The binder covered a largely helical surface of a MarR family transcriptional regulator from Granulicella, where hydrophobic side chains lay among many lysines and arginines and a few acidic residues.

Target sequence: MPDKPGDKSDTTSAALWVVLARAYRSMQTFVEHSIAALGIGLSDFMILEALLHKGPMTMSALCNAVLITNASMTSAIDRLEEKHYVERTASKEDRRIRLAQLTPEGATLIKRLFPRHLKDLDEVMKDIPAAERAELRRGLKTIGLAAQAASRNPK

Starting minibinder, 73 residues: MFSFFFRFYWNMSDDDVAVLSKILSKYLDEDDDDDYAKVYSALIDAYNKFGPKNSKAFLKEFSSSLERIFKSR

Computed backbone of the complex, before any changes:
Amino acid sequence: MPDKPGDKSDTTSAALWVVLARAYRSMQTFVEHSIAALGIGLSDFMILEALLHKGPMTMSALCNAVLITNASMTSAIDRLEEKHYVERTASKEDRRIRLAQLTPEGATLIKRLFPRHLKDLDEVMKDIPAAERAELRRGLKTIGLAAQAASRNPK
Amino acid sequence: MFSFFFRFYWNMSDDDVAVLSKILSKYLDEDDDDDYAKVYSALIDAYNKFGPKNSKAFLKEFSSSLERIFKSR
Repeated sequence: MPDKPGDKSDTTSAALWVVLARAYRSMQTFVEHSIAALGIGLSDFMILEALLHKGPMTMSALCNAVLITNASMTSAIDRLEEKHYVERTASKEDRRIRLAQLTPEGATLIKRLFPRHLKDLDEVMKDIPAAERAELRRGLKTIGLAAQAASRNPK
Repeated sequence: MFSFFFRFYWNMSDDDVAVLSKILSKYLDEDDDDDYAKVYSALIDAYNKFGPKNSKAFLKEFSSSLERIFKSR
């Protein structure tokens, strides 16, 4: 007959942090694979989604939104332009400002691909009922905000 | 990621998240790519209209739009 520790050891702060970190890494890998299965690289997908949501953007704004370097962004935009999904244009307010924007073809592509990614996310989380997802969101938000506040006010 | 969804979802109240979850489960119960595309399009349109500033108006518009789309087939 196996001895089991009490259930309270599974709820300690350190154990919870380890569980969160492992879940995050597994989800990150899953997201990369889900997007790759759509036939598009992760950076390209994120650029198209950002442009769909926010409209035309400078290269600097895109770099901040997608968290990649200027050199990597230039390479990605060149690649997307070659595929006719993105185009460069000048701002109407200041023609010296260069913007990237979706073409009609790029908008059609991301509107088709993103729902399939959403379906993959739904499938991976299918065994978590809506009420449990809501509780999980609340707990994760509480932890995240507390950690953020503690990081901002070091003494 | 997905700057649209993360920022909006992060800031919603628990009650509004519950409403969003109910709407999504009603229209995405079947494994149908066309249903996902229709729901996502309605989601984007409602977000563009009301955005993160008014989650209740967003949810009302999203629900109404889906009723029209799925009844007008």

At the outset, the binder's first helix reached target residues Glu49, His53, Arg137, Lys141 and Leu145. Its second helix met Arg137 and Arg138, and its third lay across Phe114, Pro115, Leu118 and Lys119. Nothing was assayed; all structures and effects on binding were computed predictions.

## Design 1

Met1Phe, Ser3Asn and Tyr9Ala were introduced together. Met1 and Ser3 had grazed target Met46 and Glu49, respectively, while Tyr9 rested against Arg137 and shared a backbone hydrogen bond with it. Next to the starting design, the variant was predicted to bind worse and was dropped. No reliable pose emerged to show which replacement was responsible.

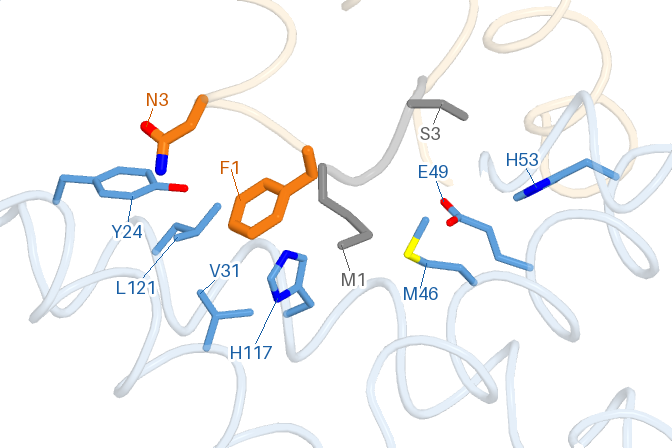
Met1Phe and Ser3Asn near target Met46, Glu49 and His53, with old side chains gray, new ones orange and target residues blue. In every panel, a dashed line is a polar contact in that particular model; some don't hold up in repeat predictions, and the text doesn't count them.

## Design 2

Glu30Lys changed a loop residue with no lasting target contact, and Ala37Glu a third-helix residue that brushed target Pro115. Per the model, the pair probably enhanced recognition, and this design became the running best. Glu37 packed against Pro115 while Lys30 stayed free, so the longer side chain at 37 may have helped.

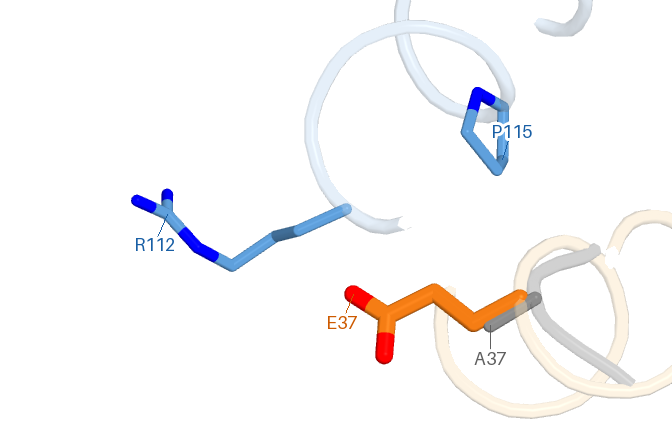
Ala37Glu beside target Arg112 and Pro115.

## Design 3

The Ser3Thr and Asp33Thr variant was built from the running best, where Ser3 hydrogen-bonded to target Glu49 and Asp33 formed a salt bridge with Lys119. It was computed to be neither stronger nor weaker, and was set aside. Both polar interactions disappeared, suggesting that neither was essential.

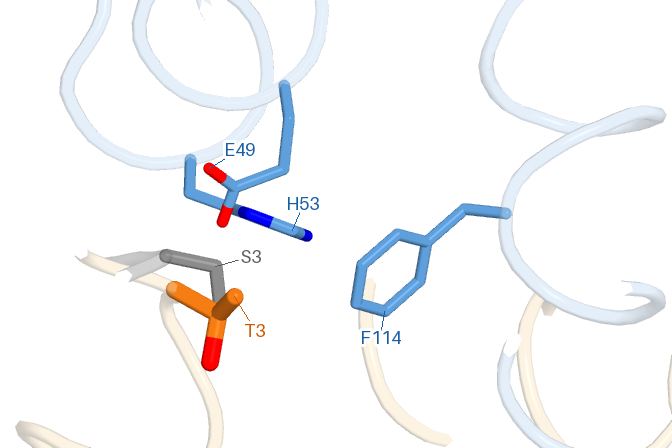
Ser3Thr near target Glu49, His53 and Phe114.

## Design 4

Phe5Leu replaced a first-helix ring that lay against target Phe114. Predicted binding came out stronger than for the running best, and the replacement was kept. Leu5 only skimmed target His53 and Phe114, but binder Phe4 gained contact with target Met57. The smaller side chain perhaps let the helix settle more comfortably.

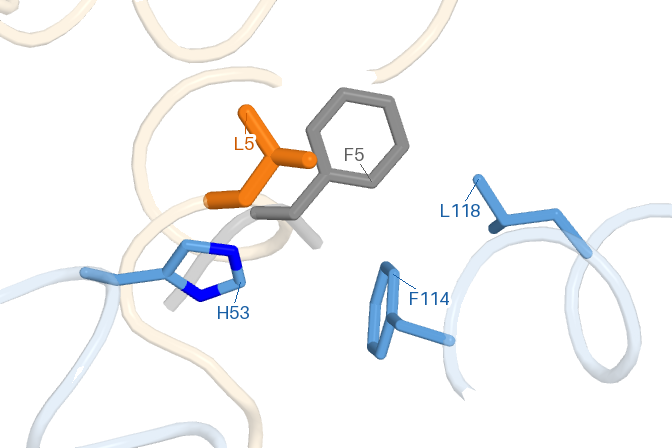
Phe5Leu near target His53, Phe114 and Leu118.

## Design 5

Phe2Tyr was paired with Arg7Asp. Phe2, just before the first helix, had no stable partner, and Arg7 scarcely reached target Ala65. Introducing both gave tighter modelled binding, and both were carried forward. Tyr2 nestled against target Val31, Phe114 and His117, hydrogen-bonding to the histidine, and Asp7 formed a salt bridge with Lys54. Either the packing or the charge reversal could explain the gain.

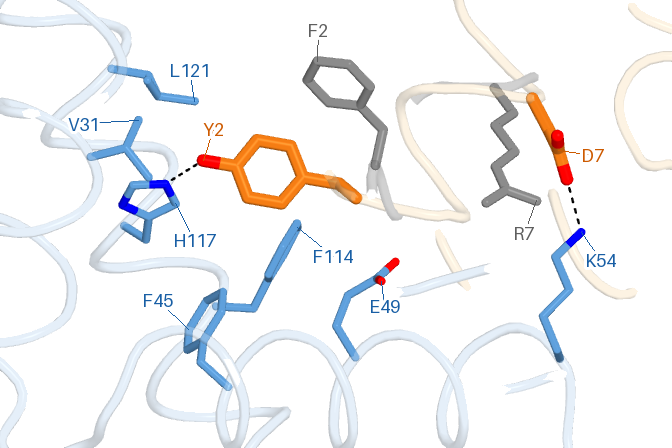
Phe2Tyr and Arg7Asp among target Val31, Lys54, Phe114 and His117.

## Design 6

Val17Leu and Ala18Asp, in the second helix, accompanied Asp33Ile. Val17 had leaned on target Arg137, Ala18 had no regular contact, and Asp33 paired with Lys119. Next to the running best, the variant was predicted to bind better and took its place. Leu17 still met target Arg137, Asp18 formed salt bridges with Arg137 and Arg138, and Ile33 lay along Arg116 and Lys119. Such basic side chains offer both charged tips and nonpolar stems, and either kind of contact may have contributed.

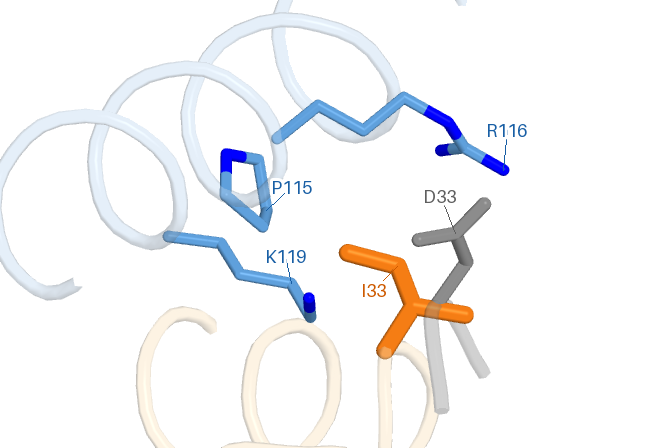
Asp33Ile beside target Pro115, Arg116 and Lys119.

## Design 7

This design combined Met1Val, Asp14Glu and Lys30Trp. Met1 had lightly touched target Met46, Ala65 and Leu67, Asp14 paired with Arg137 and rested on Arg138, and Lys30 grazed Lys119. Per the model, the combination probably impaired recognition, and it was discarded. Val1 and Glu14 preserved the old contacts, and Trp30 met target Lys126. These contacts did not explain the decline.

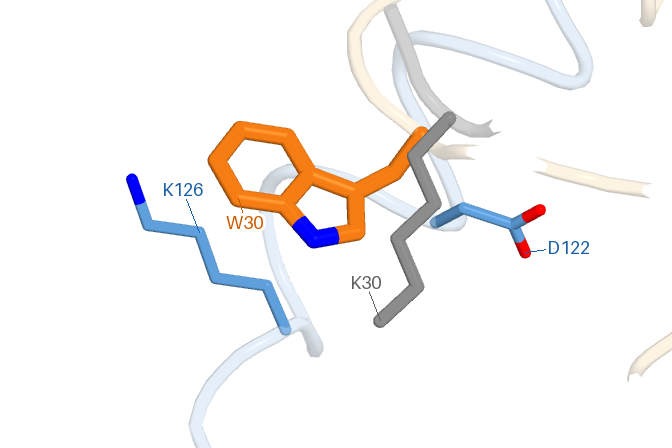
Lys30Trp near target Asp122 and Lys126.

## Design 8

The Tyr40Leu variant altered a third-helix residue that hydrogen-bonded to target His53 and covered Phe114 and Pro115. It was the weaker predicted binder, so Tyr40 stayed. Leucine still reached Phe114 and Pro115, but the hydrogen bond vanished, as did the salt bridge from binder Glu37 to target Arg116. Losing either the ring or its hydroxyl might have mattered.

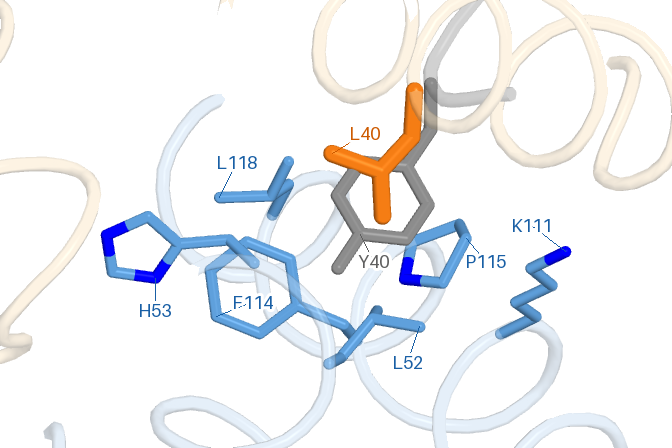
Tyr40Leu among target His53, Phe114 and Pro115.

## Design 9

Tyr2Phe removed the hydroxyl from a residue that contacted target Met46, His117 and Leu121 and hydrogen-bonded to His117. Computed binding came out about equal to the running best, which was retained. Phe2 lay against target Val31, Ile35, Phe45, Met46 and His117, so ring packing apparently sufficed without the hydrogen bond.

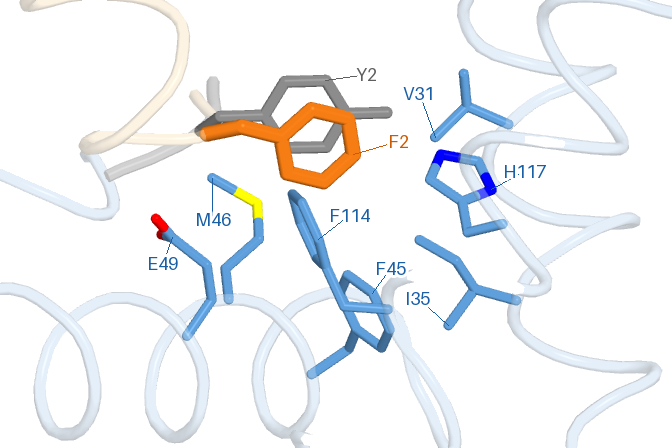
Tyr2Phe among target Val31, Ile35, Phe45, Met46 and His117.

## Design 10

Phe4His changed a first-helix residue that had no persistent target contact in this comparison. Introducing it left predicted binding steady, and it was not adopted. His4 touched target Glu49, Ala50, His53 and Lys54, with a backbone hydrogen bond to Glu49. The cost of partly burying a polar ring may have offset these contacts.

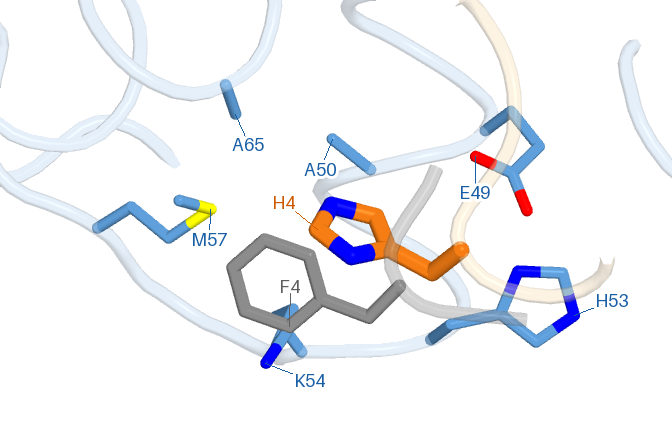
Phe4His beside target Glu49, Ala50, His53 and Lys54.

## Design 11

Ile44Ala shortened a third-helix side chain that rested on target His53. Next to the running best, the variant was expected to bind worse and was dropped. Ala44 met target Leu52 instead, while binder Tyr36 and Tyr40 lost their packing against target Leu118 and Phe114, respectively. Isoleucine's bulk probably helped seat the helix.

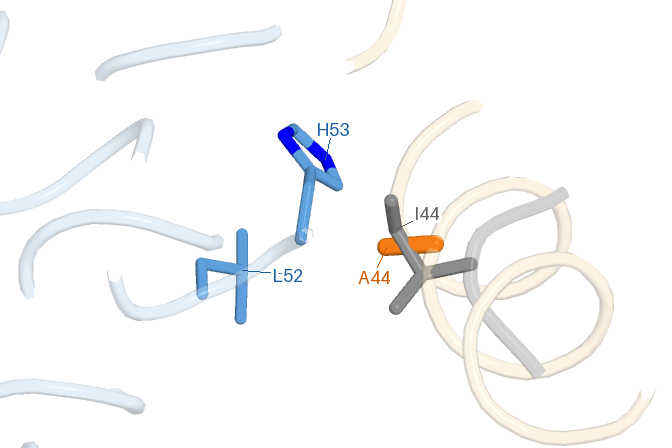
Ile44Ala beside target Leu52 and His53.

## Design 12

Leu5Gln, Asp18Tyr and Tyr40Ser came together. Leu5 had no consistent contact here, Asp18 paired with target Arg137 and Arg138, and Tyr40 engaged His53, Phe114 and Pro115. Per the model, the set probably impaired recognition severely, and it was rejected. No dependable pose was obtained. Removing both an acid and an interface ring was a plausible cause, but the effects could not be separated.

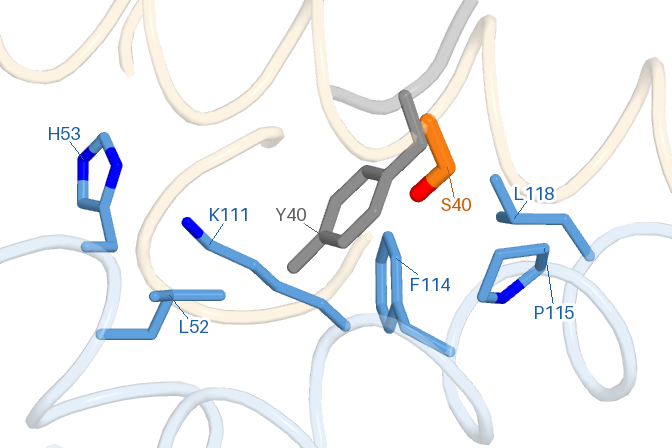
Tyr40Ser near target His53, Phe114 and Pro115.

## Design 13

The Leu5Thr and Tyr40Phe variant was built from the same running best, with Leu5 lacking a regular partner and Tyr40 engaging target His53, Phe114 and Pro115. It was modelled as neither stronger nor weaker, and was not kept. Thr5 stayed free, while Phe40 contacted those three residues plus target Leu52, Lys111 and Leu118. Taken with Tyr40Leu, this suggested that the ring mattered more than the hydroxyl.

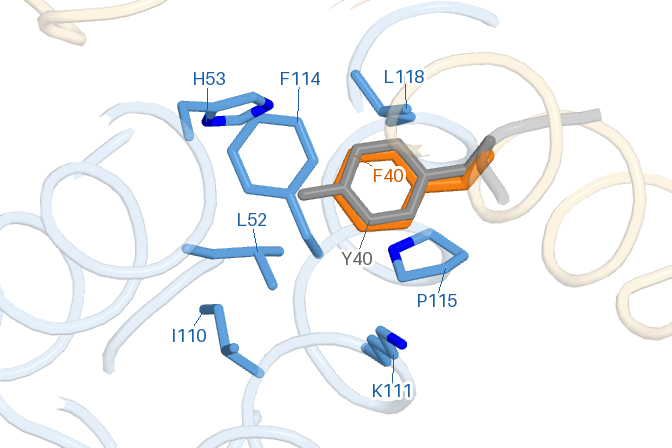
Tyr40Phe among target Leu52, His53, Lys111, Phe114, Pro115 and Leu118.

## Design 14

Ser41Leu enlarged a third-helix residue that had no lasting hold on the target. Predicted binding came out stronger than for the running best, and the replacement was kept. Leu41 reached target Lys111, probably extending the nonpolar interface along the lysine's stem.

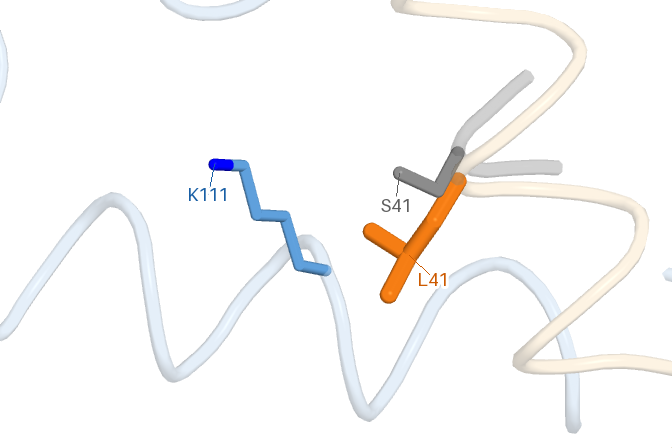
Ser41Leu beside target Lys111.

## Design 15

Ser21Asp and Val39Ile changed second- and third-helix residues, neither in regular contact with the target. Introducing them gave steady computed binding, and the running best stood. Ile39 remained free, and Asp21 formed a salt bridge with target Arg137. It may have added little because binder Asp14 and Asp18 already served that arginine.

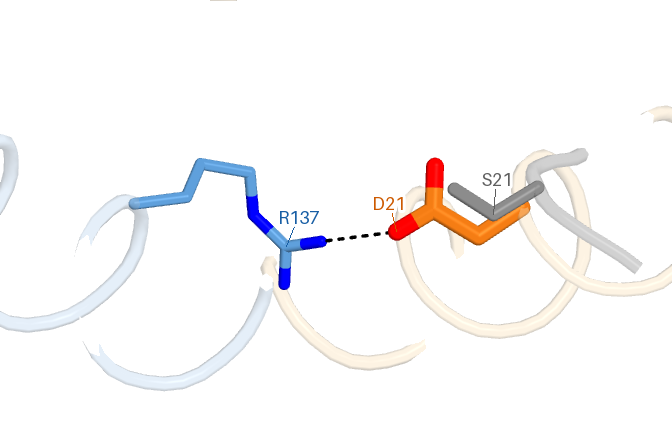
Ser21Asp beside target Arg137.

## Design 16

Leu5Ile was combined with Met12His. Leu5 now rested on target Phe114, and Met12, in a loop, shared a backbone hydrogen bond with Lys141. Next to the running best, the variant was predicted to bind far worse and was discarded. Both contacts survived, leaving the loss unexplained and attributable to neither replacement alone.

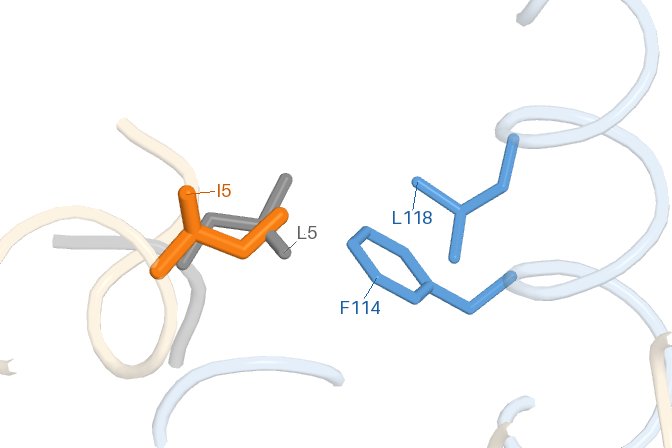
Leu5Ile near target Phe114 and Leu118.

## The resulting binder

Design 14 was the best overall, with a confidently modelled interface and far better predicted binding than the start. It carried Phe2Tyr, Phe5Leu, Arg7Asp, Val17Leu, Ala18Asp, Glu30Lys, Asp33Ile, Ala37Glu and Ser41Leu.

Final sequence: MYSFLFDFYWNMSDDDLDVLSKILSKYLDKDDIDDYEKVYLALIDAYNKFGPKNSKAFLKEFSSSLERIFKSR

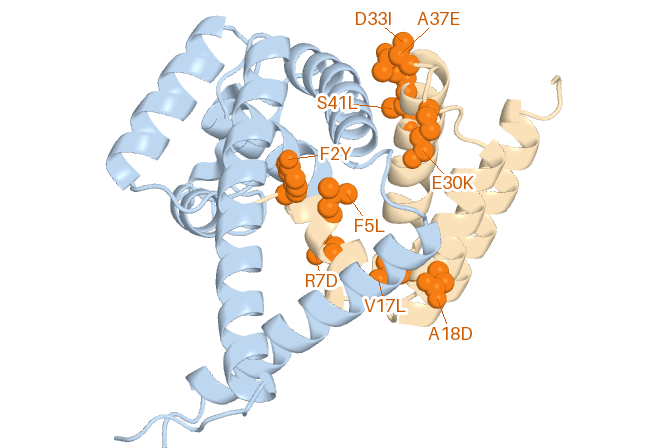
The final complex, with the target pale blue, the binder pale orange and side chains that differ from the start as orange spheres.

The predictions favored a third helix that covered the target from Lys111 to Lys119 and reached His53, with an aromatic ring at binder position 40 and sizeable aliphatic side chains at 41 and 44. Binder Ile33, Tyr36 and Glu37 completed that face. Near the amino terminus, either tyrosine or phenylalanine suited position 2, and leucine was preferred to phenylalanine at 5. Binder Trp10 covered target Lys141 to Leu145 but, like Tyr36, was never varied.

The favored designs also placed acids opposite basic target residues: position 7 faced Lys54, and 14 and 18 faced the Arg137 and Arg138 patch, although none of these acids was tested alone. A further acid near Arg137 brought no evident benefit. The predictions argued against removing the ring at 40 or cutting 44 back to alanine and, with less certainty about the cause, against the combinations containing Tyr9Ala, Lys30Trp, or Leu5Ile with Met12His.